Side-chain replacements in a minibinder against DABB1

The target was the stress-response A/B barrel domain of the Arabidopsis thaliana protein DABB1. Its binding site comprised a largely hydrophobic face of β-strands and an adjoining helical stretch.

Target sequence: VEHVVLFKLNDDDVDSGKINSMVNGINELVNLDQVLHLYCGSIHRLITTTASDFTHVLHSRYRSKEDLNAYAIHPDHVRVVKESESIREDIMAVDW

Starting 87-residue binder: SKLRKLKNRIVDFFEDLAREGGSEAELSKKIIDFFDDARRKSKFKKFISAVAAIALTLLLEGGLSAEELYDNMKIVAEKLYNQFANS

Computed backbone of the complex, before any changes:
Amino acid sequence: VEHVVLFKLNDDDVDSGKINSMVNGINELVNLDQVLHLYCGSIHRLITTTASDFTHVLHSRYRSKEDLNAYAIHPDHVRVVKESESIREDIMAVDW
Amino acid sequence: SKLRKLKNRIVDFFEDLAREGGSEAELSKKIIDFFDDARRKSKFKKFISAVAAIALTLLLEGGLSAEELYDNMKIVAEKLYNQFANS
């Protein structure tokens, strides 16, 4: 199961440290048993010419829908989501 | 609708990419050029940008072949169309 999330992250009023903390925290989730692949990063300049409002992307892969659901409710994932709430202006998620 | 026609045009583009094939660099350039043009000509800029971002992520980070990219983008484009059409 492929899972992609686009983020619009706002760093206008604060040091970019919160964005870096979120990105690093998300990338550490690759170590969860359910995750086959996970990458989070800024949308590259070539990518940003086609995705004007979103600033960051997460792509992850799971063996099954059950493993994706287990990832979604995992305490480490929930903590990262909560800690990054203040900088997250918009998200869009697709899984298939 | 205009959005559904756009979604169908995007799916057709990935079908053509799968037939042509090419290197990762060649596919990336074609994707960027197609979506730059589509975004310039359409009101549905957020939809186009989302589809483009997912396609480039799957190609560059996921390592998908052109055929795998087409198979995935059929599903992605339909799901995103439904999200934008229903919002």

All structures and outcomes came from computational prediction, and none was measured in a laboratory. Each trial made replacements in the best binder so far, the incumbent.

Trial 1. R39H in helix 2 was combined with I75S and Q83F in helix 4. Binder R39 had contacted target T49, T50 and S52, I75 had touched target W96, and Q83 had hydrogen-bonded to the target A93 backbone. The variant was predicted to bind far worse. No reliable pose emerged, leaving the cause unresolved.

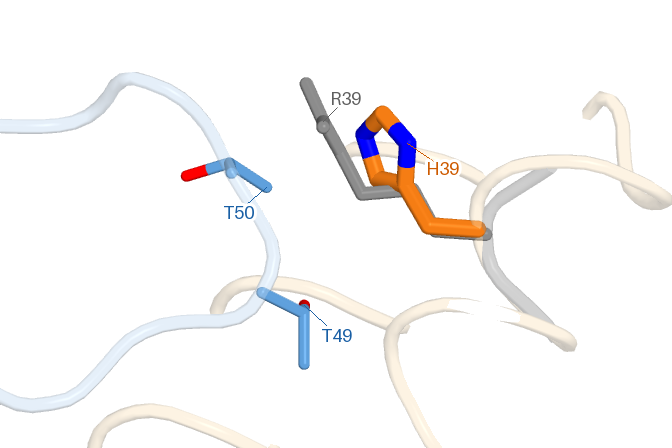
R39H near target T49 and T50, with the old binder overlaid on the new pose (old side chain gray, new orange, target residues blue). Each close-up shows one of several predicted models, with close polar atoms joined by dashes; the text counts only contacts that most of the models share.

Trial 2. Helix 3 received I48Y, T57Y and L58Y. Binder I48 had lacked a steady partner, T57 had touched target V57 and H59, and L58 had touched target H59 and W96. The set was predicted to boost binding greatly and became the incumbent. Y57 added target Y39, Y58 added target V4 and a hydrogen bond to E2, and both hydrogen-bonded to target H59. Y48 made no steady contact. Fuller coverage of the strands probably helped, though no replacement was tested alone here.

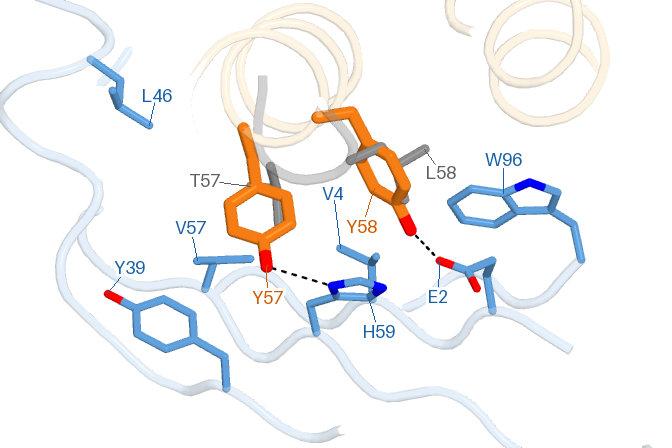
T57Y and L58Y with target E2, V4, Y39, L46, V57, H59 and W96.

Trial 3. V76E replaced a helix 4 valine that had rested against target W96. It was predicted to destabilize the complex severely. The binder could not be placed with confidence, plausibly because burying a carboxylate against the indole ring is costly.

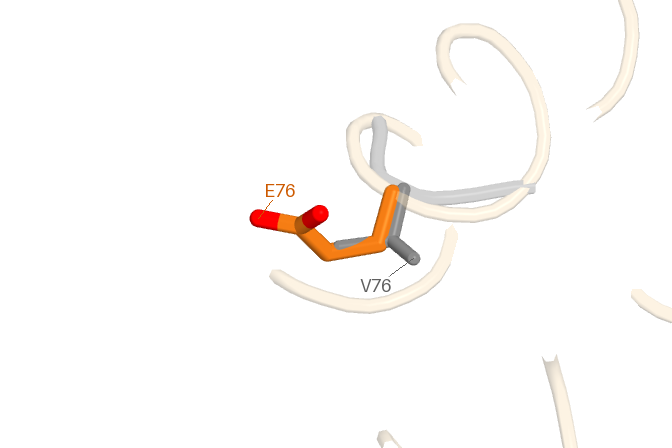
V76E, with the old binder overlaid on the new pose.

Trial 4. A52L and Y58L in helix 3 accompanied N72R in helix 4. Binder A52 had grazed target I47 and T50, Y58 had engaged target E2, V4, H59 and W96, and N72 had hydrogen-bonded to target W96. Predicted binding was worse. L52 and L58 held no steady contacts, and R72 only brushed the tryptophan, so the loss may have been shared.

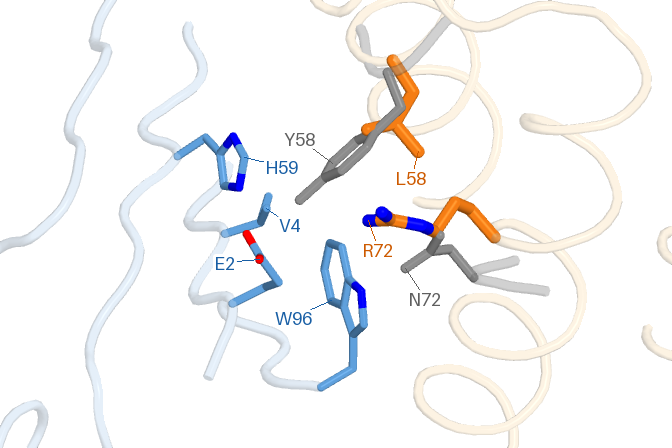
Y58L and N72R with target E2, V4, H59 and W96.

Trial 5. Y57T removed the helix 3 ring that had lain against target Y39, V57 and H59. This replacement was predicted to diminish binding sharply, and it gave no dependable pose. Threonine was probably too small or too polar to cover this patch well.

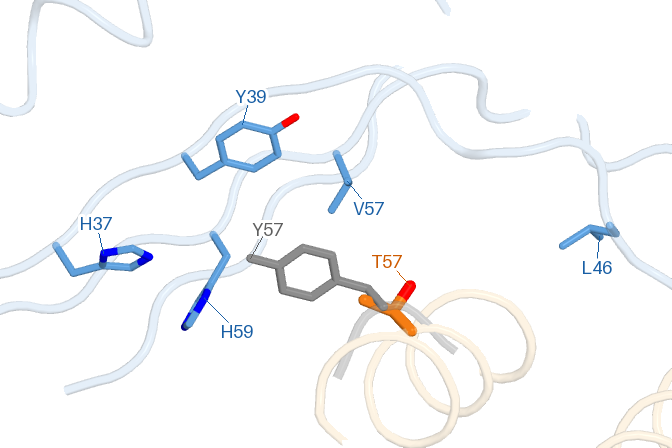
Y57T with target H37, Y39, L46, V57 and H59.

Trial 6. K46N and S49E in helix 3 were joined by K79A in helix 4. Binder K46 had formed a salt bridge with target D90, S49 had hydrogen-bonded to target T50 and D53, and K79 had lain along target V94 to W96. Together they were predicted to destabilize the complex. N46 traded the salt bridge for a hydrogen bond to target K8, E49 brought like charge near target D53, and A79 kept only target W96. Any of these could have contributed.

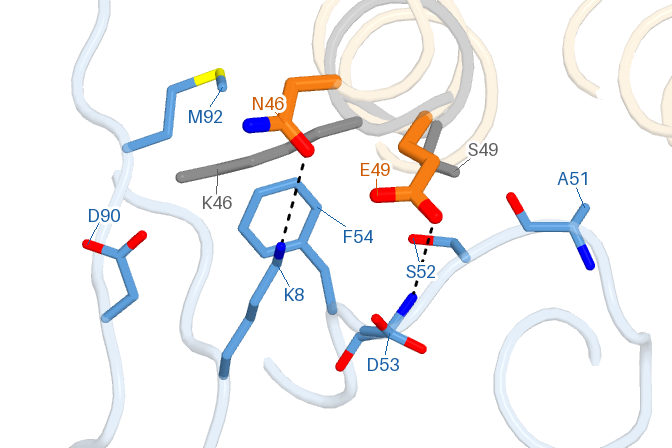
K46N and S49E with target K8, D53, F54, D90 and M92.

Trial 7. Helix 2 received D36L and R39S, and helix 4 received I75M. Binder D36 had hydrogen-bonded to target T49, R39 had paired with target D53, and I75 had touched target W96. Much worse binding was predicted. Lost polar contacts were a possible cause, but there was no trustworthy pose to inspect.

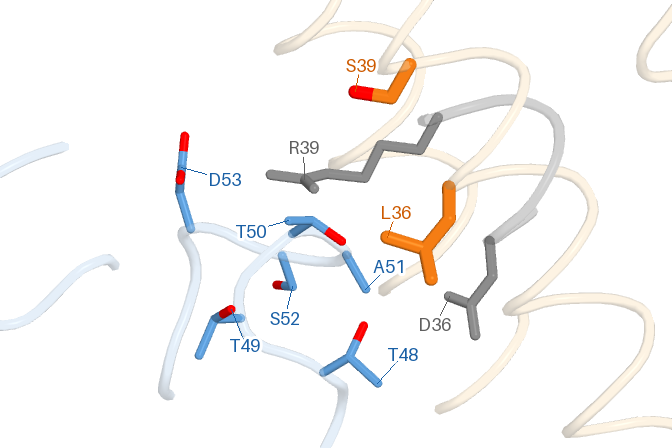
D36L and R39S with target T48 through D53.

Trial 8. L60K replaced a helix 3 leucine that had touched target L46. The variant was predicted to bind better and was carried forward. Lysine kept that contact, presumably through its hydrocarbon stem, while binder A50 gained target M92 and binder Y57 gained target L46. The helix may have settled more closely, though the contacts did not show why.

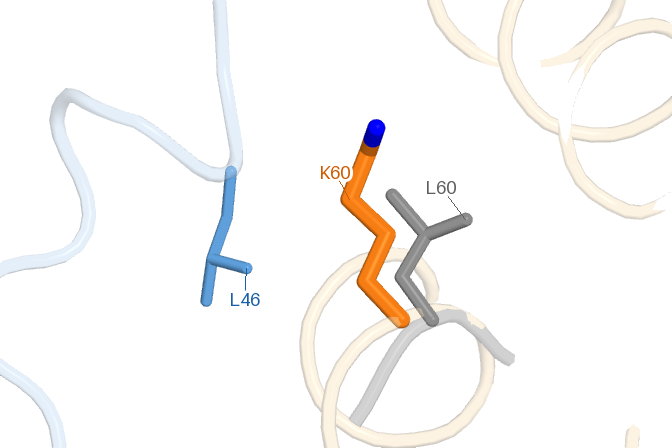
L60K with target L46.

Trial 9. S49L, Y58L and N72S changed three hydrogen-bonding residues in helices 3 and 4. Their target partners had been D53 for S49, E2 and H59 for Y58, and W96 for N72. The combination was predicted to diminish binding. L49 shifted to target I47 and T50, L58 touched only target W96, and S72 preserved the bond to that tryptophan. The missing hydrogen bonds may have outweighed the new packing.

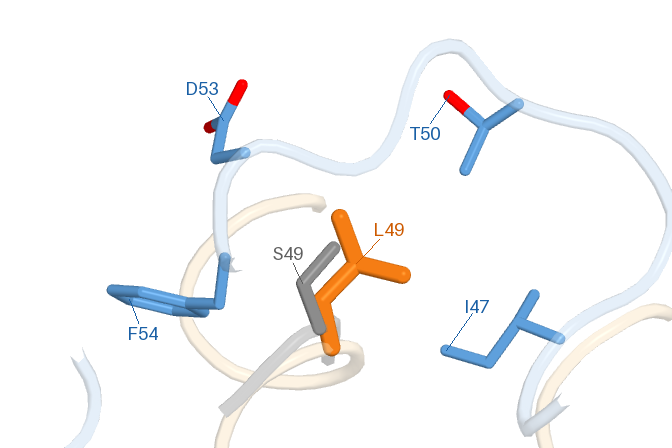
S49L with target I47, T50, D53 and F54.

Trial 10. S49N, Y57T and K60I all fell in helix 3. Binder S49 had contacted target D53 and F54, Y57 had covered target Y39, L46, V57 and H59, and K60 had touched target L46. The design was predicted to bind far worse, with no credible pose. This echoed Y57T alone, although the other replacements might have contributed.

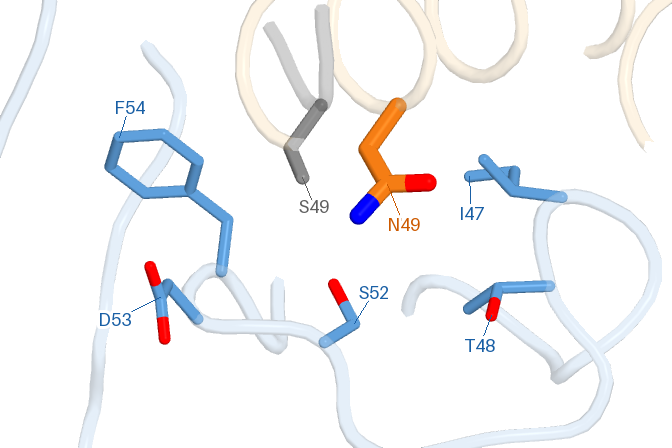
S49N with target I47, T48, S52, D53 and F54.

Trial 11. Y57V and Y58L in helix 3 were combined with L64V in the following loop. Both tyrosines had packed on the strands and hydrogen-bonded to target H59, whereas L64 had lacked a steady partner. The set was predicted to stabilize the complex and became the incumbent. Binder V57 retained all four packing partners, L58 touched target H59 and W96, and V64 grazed target R61. Binder E61 and G62 gained backbone hydrogen bonds to target H37 and R61, respectively. Smaller nonpolar side chains may have let the helix end approach, offsetting the lost tyrosine bonds. Because valine resembles threonine in size, polarity became the likelier drawback of T57.

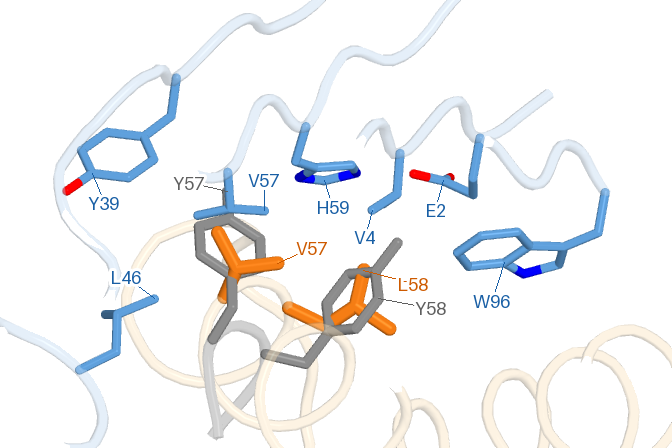
Y57V and Y58L with target E2, V4, Y39, L46, V57, H59 and W96.

Trial 12. E61D in helix 3 accompanied E67K and N72H in helix 4. Binder E61 had contacted target H37 and Y39, E67 had made no steady contact, and N72 had bonded to target W96. Predicted binding was about the same. D61 hydrogen-bonded to target H37 and H59, and H72 kept the tryptophan bond. Losses elsewhere, including the bond from binder G62, may have cancelled any gain.

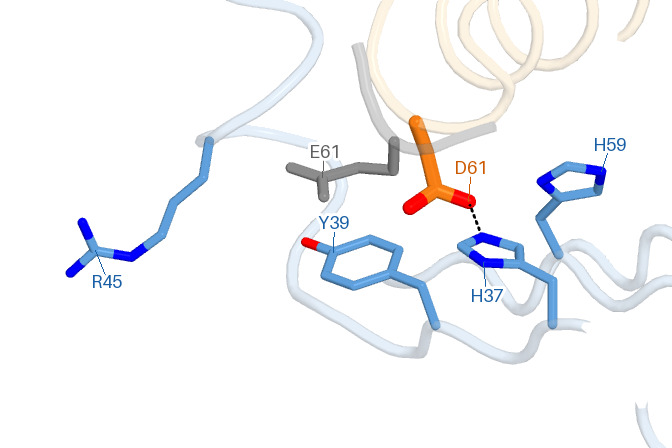
E61D with target H37, Y39, R45 and H59.

Trial 13. N72D placed a charge where the helix 4 amide had touched and hydrogen-bonded to target W96. The complex was predicted to be about as stable, and the incumbent stayed. Aspartate retained both interactions, probably because it has a similar shape and can also accept a bond from the indole NH.

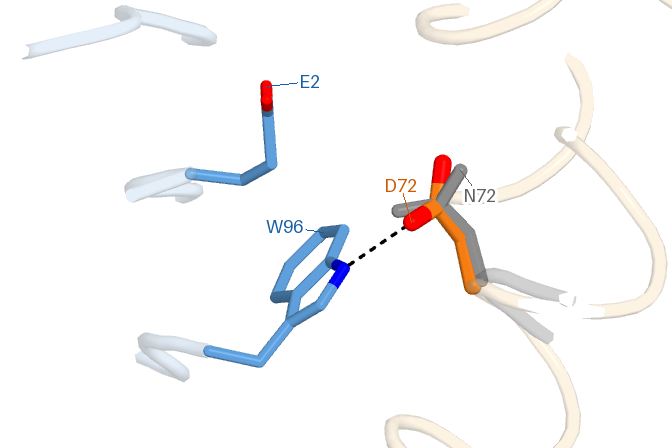
N72D with target E2 and W96.

Trial 14. D36E in helix 2 was tested with S49N and E61T in helix 3. The old residues had hydrogen-bonded to target T49, D53 and H37, respectively. Binding was predicted to be essentially unchanged, and the set was not kept. All three bonds survived, which likely explained the tolerance, although binder R39 lost its salt bridge to target D53.

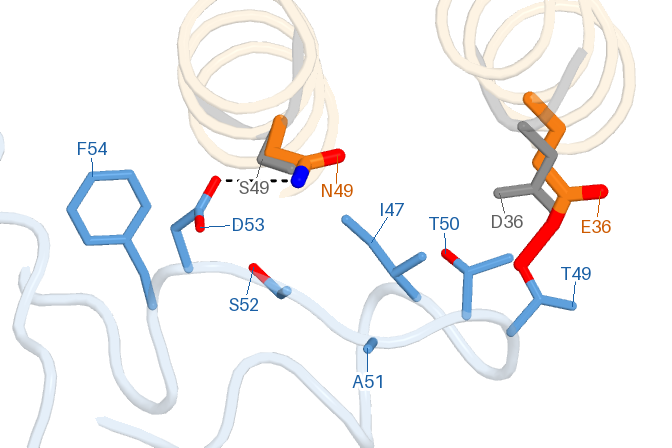
D36E and S49N with target I47 and T49 through F54.

Trial 15. S49N and E61T were paired with Q83R in helix 4. The old residues had hydrogen-bonded to target D53, H37 and the A93 backbone, respectively. The variant was predicted to bind about as well as the incumbent, which remained. Each new residue kept its bond, suggesting that these interactions could accommodate different polar side chains.

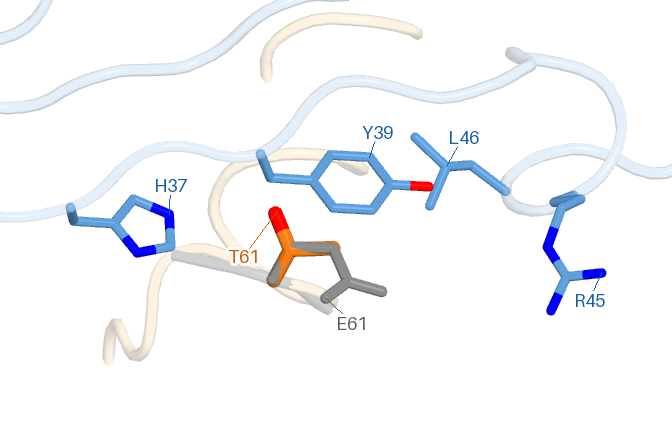
E61T with target H37, Y39, R45 and L46.

The best design came from trial 11. It differed from the start by I48Y, T57V, L60K and L64V and was predicted to bind far better.

Final sequence: SKLRKLKNRIVDFFEDLAREGGSEAELSKKIIDFFDDARRKSKFKKFYSAVAAIALVLLKEGGVSAEELYDNMKIVAEKLYNQFANS

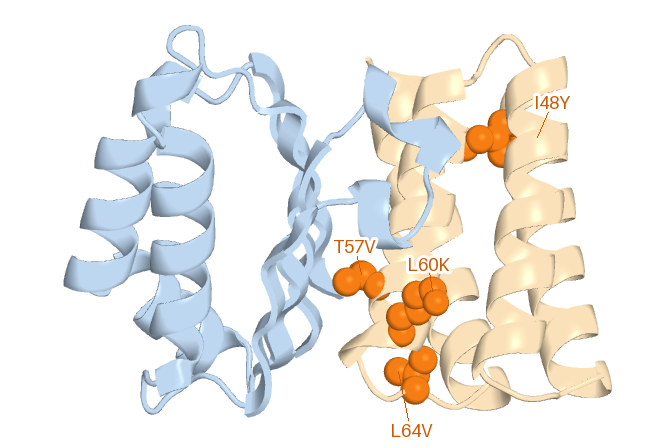
The final complex, with the target pale blue, the binder pale orange and side chains that differ from the start as orange spheres.

Overall, the predictions favored nonpolar packing by helices 3 and 4 across the target strands. Binder position 57 suited valine or tyrosine against target Y39, L46, V57 and H59, and position 76 suited valine against target W96. Position 58 took tyrosine or leucine, although returning to leucine accompanied a gain only alongside Y57V and L64V. Lysine was preferred to leucine at 60. Around this core, the favored designs kept hydrogen-bonding side chains at binder 36, 49, 72 and 83, with some latitude, and basic ones at 39 and 46, opposite target D53 and D90. The predictions argued most clearly against threonine at 57 and glutamate at 76 and, from combined replacements only, against removing those basic residues or placing an acid beside target D53.